Swapping side chains on a nanobody against an arsenical resistance repressor

The target is the repressor of arsenical resistance from Lactobacillales: MKTVELFEPAMCCATGVCGPSVNPELLMITGAFEAMSKVDGVQATRYNLSNNPDTFSQRADILAAMADDTETNLPITVVDGEIVKQGTYPTLEELGHYTGLVFVPADENKGCCGGSGCC

The starting binder is a 121-residue nanobody: DVQLVESGGGLVQPGGSLRLSCAASGFTDGYRDMGWFRQAPGKEREFIGTINNSASLVWYAVSEKGRFTISRDNSKNTLYLQMNSLRPEDTAVYYCARLKTSSQHHEDAYWGQGTLVTVSS

Structure prediction before any mutation:
């Protein structure tokens, strides 16, 4: 069982995909965590300060890592109980490494041949 | 009345290629994530990969890196698995699965009957 936990800053909604401009990074993270939650042997969970304040307050390691600067010190990525990344979101490559998966977005999977046969 | 039917299995030489199809019928709950698994004799079922409902993201087991490609055609309700550089250890029954909305357990998936792939010289 691999556990991947993402501790995120305060958000206007559960995914952060809201308001007048959509953050592409948050779209990617949402899709990746939905995918990981569907893989046997992987448990992937997101927490944010707006919806899950008690989860943060119960985690001494997260409280220490956040210090007094949540804008700089979040998000925090925890894999099997160990902080592996802080301050920026994990990439698809990093999430794949943590979980033993290879993620391929649609634009990388679009290897259709313009002037030759498609794949 | 829901059904997943795999096809395209057979005997292939090592180094060869094979394309499997999985036709879905009878489903009324829209498009769902679909995936491929395989089971060799005497072994546990092995995850190969899954493609999401819109075909915008695919995720593979790292052991299958670069040899297998999953795609789908939602207008035909069909899932595909392109297998290249096949090896004798790829010999298995290959299963198509259609996941329910939020579940990650195989108990919550619909499964096909399987199609046998044999890689042998």
């Amino acid at each position: 069982m691999k556990t991947v936990e993402l501790f995120e800053p305060a958000m206007c909604c559960a995914t952060g995909v809201c308001g007048p401009s959509v953050n592409p990074e948050l779209l990617m993270i949402t899709g990746a965590f939905e995918a990981m939650s569907k893989v046997d042997g992987v448990q992937a969970t997101r927490y944010n300060l707006s919806n899950n304040p008690d989860t943060f307050s119960q985690r001494a390691d997260i409280l220490a890592a956040m210090a007094d600067d949540t804008e700089t010190n979040l998000p925090i990525t925890v894999v099997d109980g160990e902080i592996v990344k802080q301050g920026t979101y994990p990439t698809l490559e990093e999430l794949g490494h943590y979980t033993g998966l290879v993620f391929v977005p649609a634009d990388e999977n679009k290897g259709c041949c313009g002037g030759s046969g498609c794949c | 009345d829901v059904q997943l039917v795999e096809s395209g299995g057979g005997l292939v030489q090592p180094g060869g290629s094979l394309r499997l199809s999985c036709a879905a019928s009878g489903f009324t709950d829209g498009y769902r994530d679909m995936g491929w698994f395989r089971q060799a004799p005497g072994k546990e079922r092995e995850f190969i990969g899954t493609i999401n409902n819109s075909a915008s993201l695919v995720w593979y087991a790292v052991s299958e890196k670069g040899r297998f490609t999953i795609s789908r055609d939602n207008s035909k309700n069909t899932l595909y698995l392109q297998m290249n550089s096949l090896r004798p250890e790829d010999t298995a029954v290959y299963y198509c699965a259609r996941l329910k909305t939020s579940s990650q357990h195989h108990e919550d998936a619909y499964w096909g009957q399987g199609t046998l792939v044999t890689v042998s010289s």

Residues are numbered sequentially along each chain, without an antibody scheme. All structures here are computer-generated, and the effects on binding are predicted from them rather than measured.

The site has two parts. The binder's CDR2 loop and neighbouring framework run along a target strand, with Ser56, Val58, Tyr60 and Val62 making backbone hydrogen bonds to target Ala106, Val104, Val102 and Gly100, respectively. Binder Leu57 and Trp59 both touch that strand's Phe103. Alongside lies a target helix carrying Gly31, Ala35 and Lys38. The lysine forms a salt bridge with binder Asp33 in CDR1 and rests against Leu99 in CDR3. Each mutant is built from the best design so far, the incumbent, and compared with it.

Applied to the starting binder, D33S with S103A is predicted to be highly detrimental to binding. Binder Asp33 pairs its negative charge with target Lys38, whereas Ser103 in CDR3 only grazes that lysine. Losing the salt bridge is the likelier cause, but the swaps come together and the mutant cannot be placed reliably on the target.

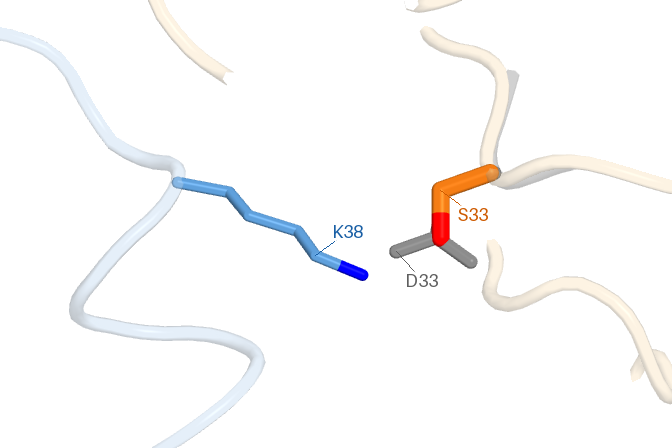
D33S near target Lys38, with the mutant laid onto the earlier pose, the old side chain gray, the new one orange and the target blue. Here and below, any dashes link polar atoms that lie close in one sampled model; only those that persist from model to model count as bonds in the text.

For W59V, the binding outlook is likely positive in the model. The binder's tryptophan spans target Ala35 and Phe103, while valine sits against Leu101 and Phe103, both on the strand. Binder Phe47, in the framework, also gains contact with target Val39. A compact hydrophobic side chain may let the surfaces settle closer together. This mutant becomes the incumbent.

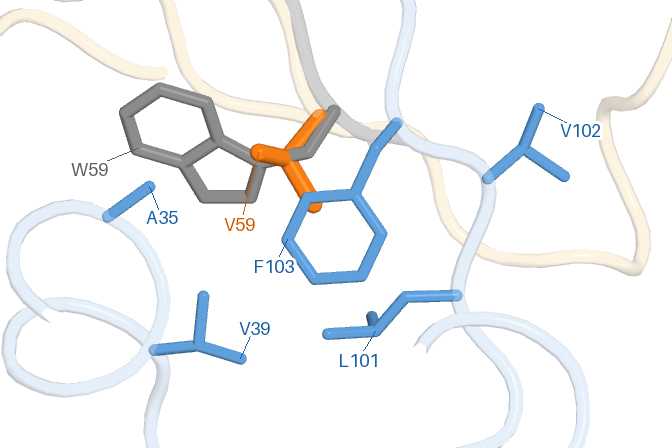
W59V among target Ala35, Val39, Leu101 and Phe103.

The mutant carrying V58F and H106M shows a computed gain in affinity. Binder Phe58 keeps valine's backbone bond to target Val104 and its contact with Asn109, and also reaches Ala106. In CDR3, His106 lay against target Asp40, whereas Met106 bonds backbone to backbone with Lys38. Binder Ser102 gains a backbone hydrogen bond to that lysine too, although Glu107 now sits near the like charge of target Asp40. Both swaps carry forward, and neither can be credited alone.

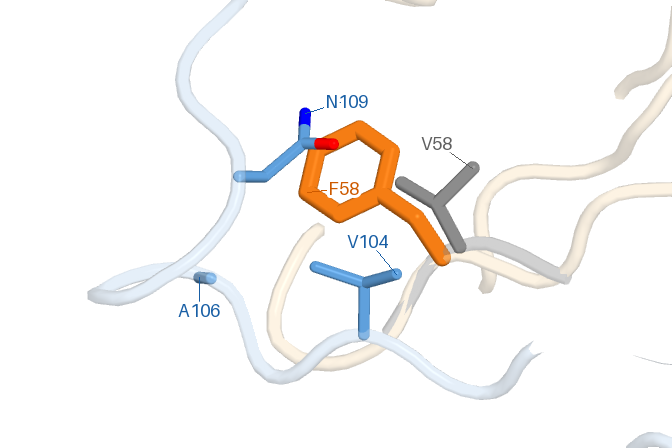
V58F beside target Val104, Ala106 and Asn109.

On its own, the reversal F58V is predicted to weaken binding. The backbone bond to target Val104 survives, but the packing against Ala106 and Asn109 goes. This suggests that the ring contributes in this background by covering the target loop beyond the strand. Phe58 stays.

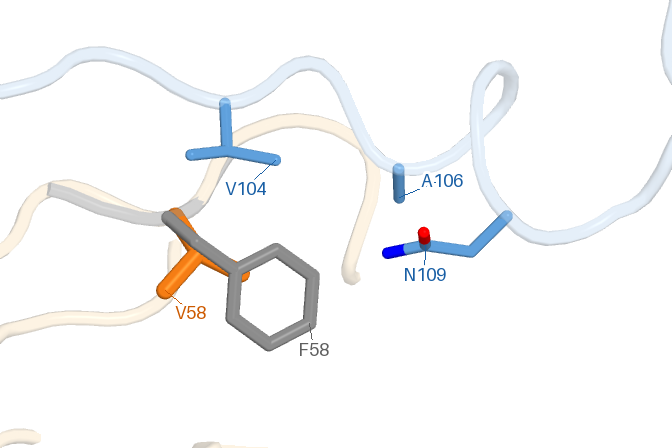
F58V with target Val104, Ala106 and Asn109.

With L57F and M106H together, the predicted outlook is strongly negative. Binder Leu57 lies against target Phe103, but phenylalanine leaves it for Gly31, Ala32 and Leu92 on the helices. The restored His106 hydrogen-bonds to target Asp40, and the backbone bonds from binder positions 102 and 106 to Lys38 disappear. Either swap could be responsible, and relief of the like-charge contact at binder Glu107 does not make up the difference.

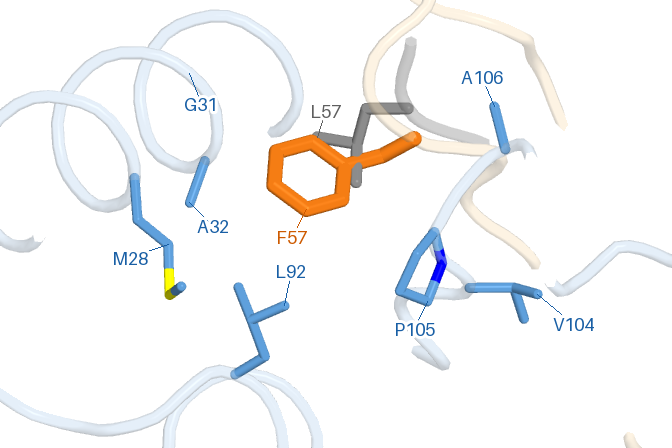
L57F near target Gly31, Ala32 and Leu92.

Mutant E107D gives a modelled loss in affinity. Shortening this CDR3 side chain takes its charge away from target Asp40, which sounds helpful, and leaves it without a lasting partner. However, binder Ser102 and Met106 lose their backbone bonds to target Lys38. The swap may shift the loop enough to outweigh any reduced repulsion, and it is dropped.

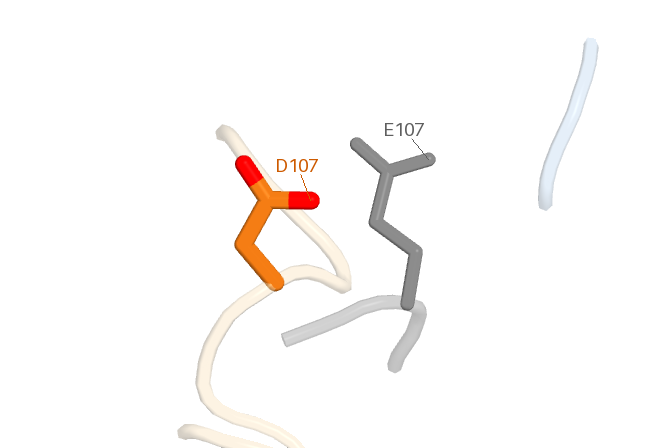
E107D, with the old binder laid onto the new pose and no target residue near enough to draw.

Restoring tryptophan with V59W is predicted to be detrimental to binding. The large ring trades target Leu101 for Ala35 while keeping Phe103. Binder Phe47 loses target Val39, and Met106 loses its backbone bond to Lys38. This mirrors the earlier result and supports the idea that bulk at position 59 holds other parts of the binder away. Val59 remains.

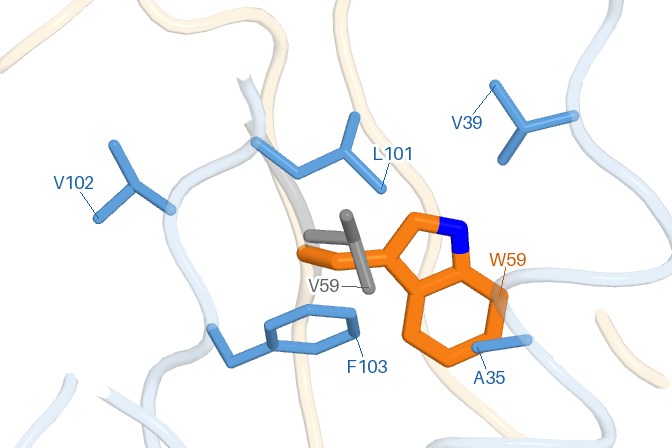
V59W among target Ala35, Val39, Leu101 and Phe103.

For S56I with L99Q, the computed binding outlook is much worse. Binder Ile56 keeps serine's backbone bond to target Ala106. Gln99, however, hardly reaches target Lys38, where leucine packed, and Met106 loses its bond to that residue. Leucine plausibly suits the hydrocarbon stem of lysine better than a polar amide does, though a cost from isoleucine cannot be excluded.

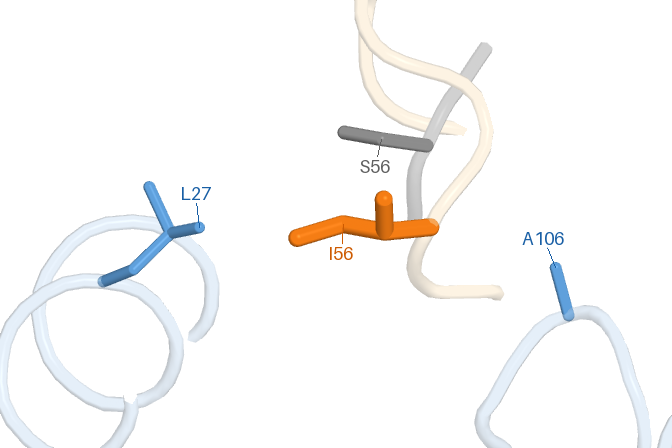
S56I beside target Leu27 and Ala106.

Combining L57I and F58W brings a large predicted loss in affinity. In the incumbent, Leu57 touches target Phe103, and Phe58 covers Ala106 and Asn109. Both swaps look conservative, but one branches closer to the backbone and the other enlarges the ring, which may strain the fit along the strand. No dependable bound arrangement emerges to test that idea.

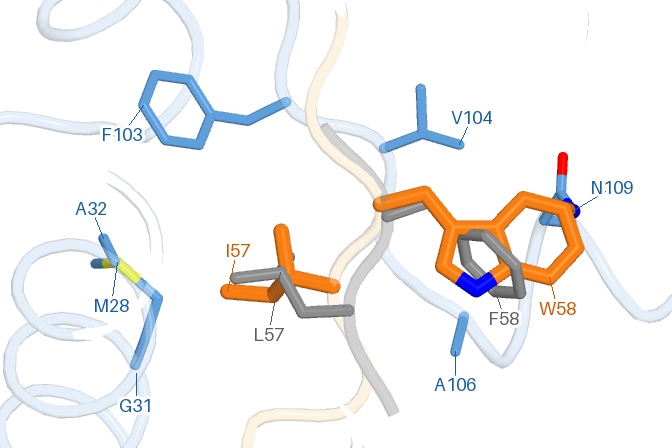
F58W and L57I near target Gly31, Phe103, Ala106 and Asn109.

Applied to the incumbent, S56T with Q104S is predicted to be about neutral for binding. Threonine preserves the bond to target Ala106, which uses only backbone atoms. In CDR3, serine merely brushes target Lys38, as glutamine did. Similar contacts fit the similar result, and the incumbent is kept.

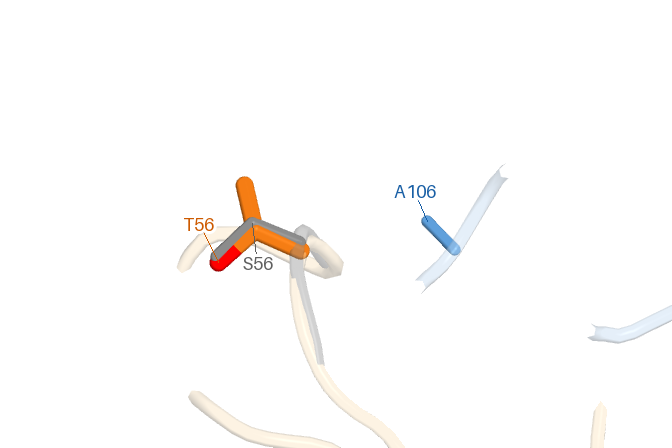
S56T next to target Ala106.

The modelled outlook for D33E, S56L and L57F together is strongly negative. These swaps lengthen the acid that pairs with target Lys38, add bulk where the binder bonds to Ala106, and replace the leucine on Phe103. The resulting complex is too uncertain to read contacts from. L57F has now appeared in two poor mutants, though never alone.

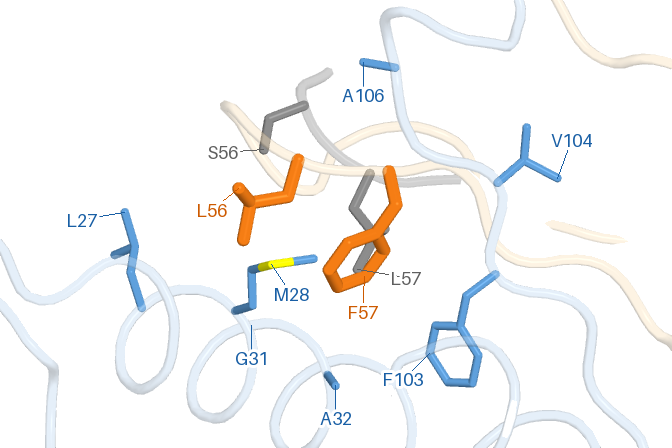
L57F and S56L near target Leu27, Gly31, Phe103 and Ala106.

The mutant with L57Y, Q104S and H105E shows a steep computed drop in affinity. It has no trustworthy placement, so any explanation rests on the old contacts. Tyrosine may be too large for leucine's place on target Phe103. Binder His105 hydrogen-bonds to the backbone of target Ser37, and glutamate could neither donate such a bond nor sit comfortably near Asp40. Q104S, peripheral and earlier part of a neutral pair, is the weakest suspect.

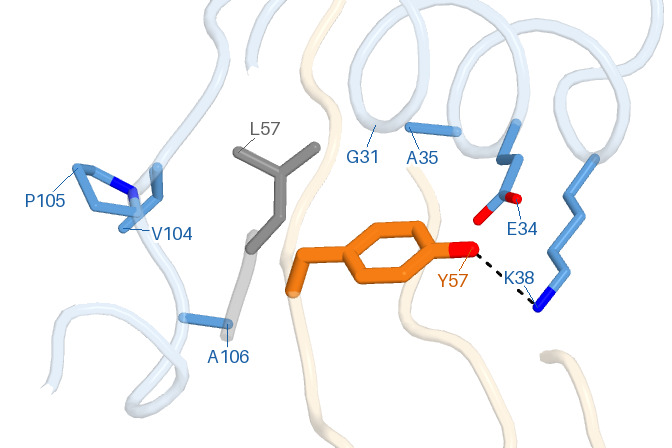
L57Y with target Gly31, Glu34, Ala35 and Lys38.

By itself, D33I is predicted to be very damaging to binding. Isoleucine still touches target Lys38 and adds Glu34, but it cannot form the salt bridge, and binder Met106 loses its backbone bond to Lys38 as well. New packing of binder Leu57 on target Gly31 and Val59 on Ala35 does not compensate. This is the clearest sign that charge matters at position 33.

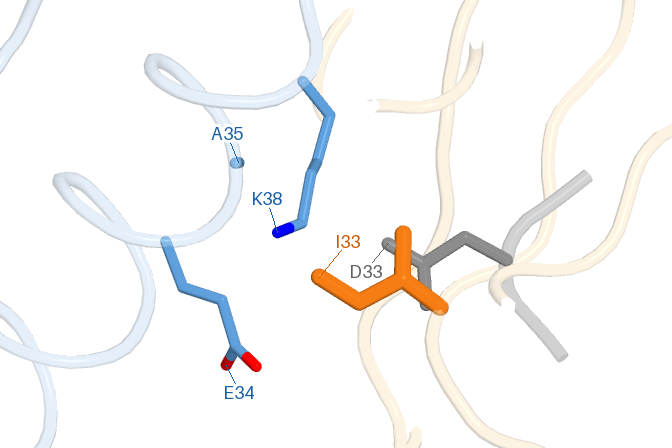
D33I facing target Glu34, Ala35 and Lys38.

For F58R with V59F, the expected binding outlook is far poorer. Arginine puts a charge where a ring covered target Ala106 and Asn109, and phenylalanine adds bulk where valine met Leu101 and Phe103. Crowding at position 59 would agree with the tryptophan results, but the modelled complex is too unreliable to confirm it.

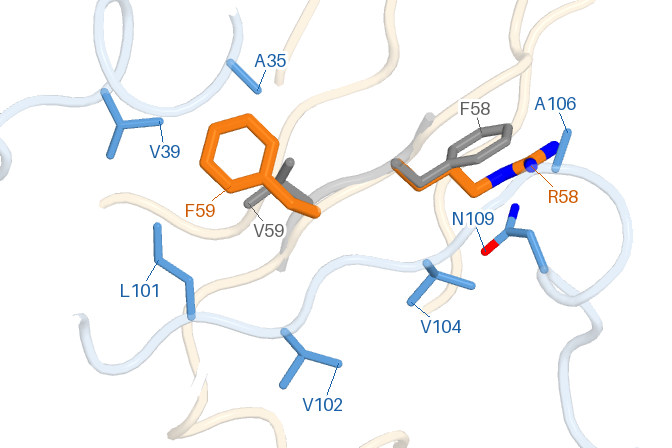
V59F and F58R, with the mutant laid onto the earlier pose, near target Ala35, Leu101, Val104 and Asn109.

The mutant combining L57M, V59W and L99E gives a large predicted loss in affinity. Methionine replaces the leucine on target Phe103, tryptophan returns where valine met Leu101, and glutamate takes over from the leucine against Lys38. An acid might seem a natural partner for that lysine, but binder Asp33 already fills the role, and a second negative charge could cost hydrophobic packing. V59W was unfavorable alone, yet without a credible bound structure the blame cannot be divided.

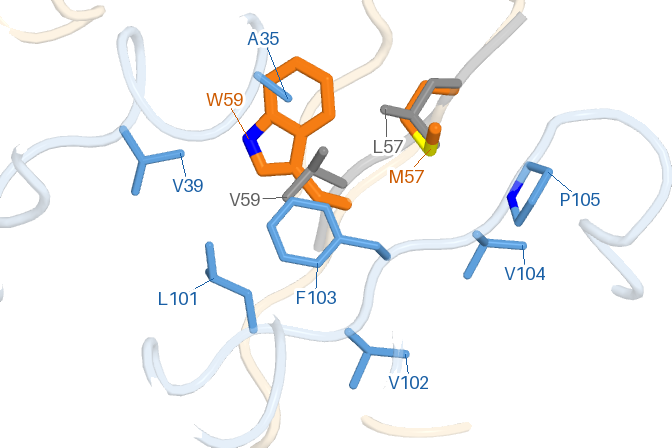
L57M and V59W near target Ala35, Val39, Leu101 and Phe103.

Applied together, F58V, H105K and E107A are predicted to be beneficial for binding. Where binder His105 bonded only to the backbone of target Ser37, Lys105 bonds to the backbones of Ser37, Val39 and Val42 and packs along Ser37 through Asp40. A flexible chain ending in an ammonium group is well suited to gathering backbone carbonyls. Ala107 removes the like charge near target Asp40, and binder Val62 gains contact with Leu101, though Ser102 loses its bond to Lys38. Val58 keeps target Val104 and Asn109 but gives up Ala106. Since F58V alone was unfavorable, the CDR3 pair probably supplies the gain. All three swaps carry forward.

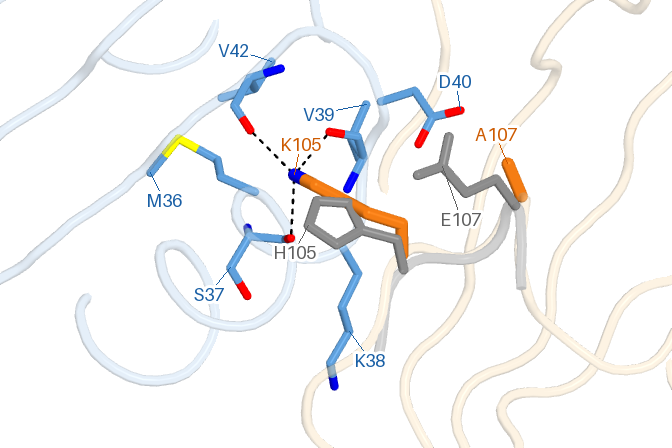
H105K and E107A beside target Ser37, Lys38, Val39, Asp40 and Val42.

That mutant is the best design of the series: DVQLVESGGGLVQPGGSLRLSCAASGFTDGYRDMGWFRQAPGKEREFIGTINNSASLVVYAVSEKGRFTISRDNSKNTLYLQMNSLRPEDTAVYYCARLKTSSQKMADAYWGQGTLVTVSS

It differs from the starting binder by W59V, H105K, H106M and E107A, with position 58 back at valine. It is predicted to bind far better than the start, and its interface is modelled with confidence.

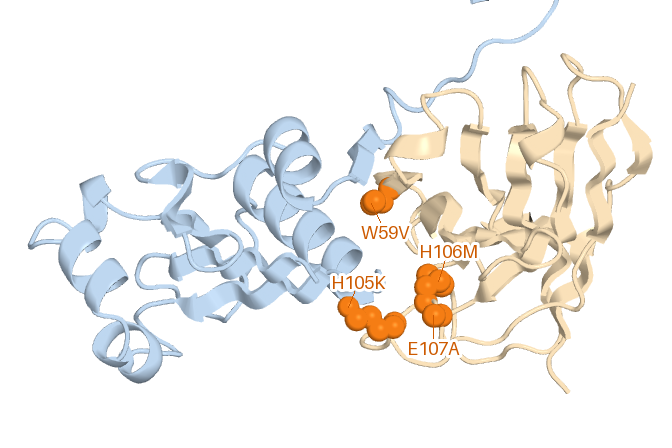
The whole final complex, with the target pale blue, the binder pale orange and the side chains that differ from the start as orange spheres.

Against this target, the predictions favor a binder that holds both the strand and the end of the helix. Along the strand, binder positions 56, 58 and 60 pair their backbones with target Ala106, Val104 and Val102. Serine or threonine serves at 56, and valine or phenylalanine at 58, depending on the background. Leu57 and a compact Val59 cover target Phe103, with framework Phe47 resting on target Val39. Large aromatic rings at 59 are best avoided, and every mutant that replaces Leu57 fares much worse, although none changes it alone.

At the helix, the predictions favor aspartate at binder position 33 for the charge of target Lys38, leucine at 99 for its stem, and a CDR3 loop that lets Met106 bond to its backbone. They also favor lysine at 105, reaching the target backbone where the helix ends, together with a small, uncharged residue at 107 beside target Asp40. Avoid giving up the salt bridge, and be wary of polar side chains at 99 or acids at 105 and 107.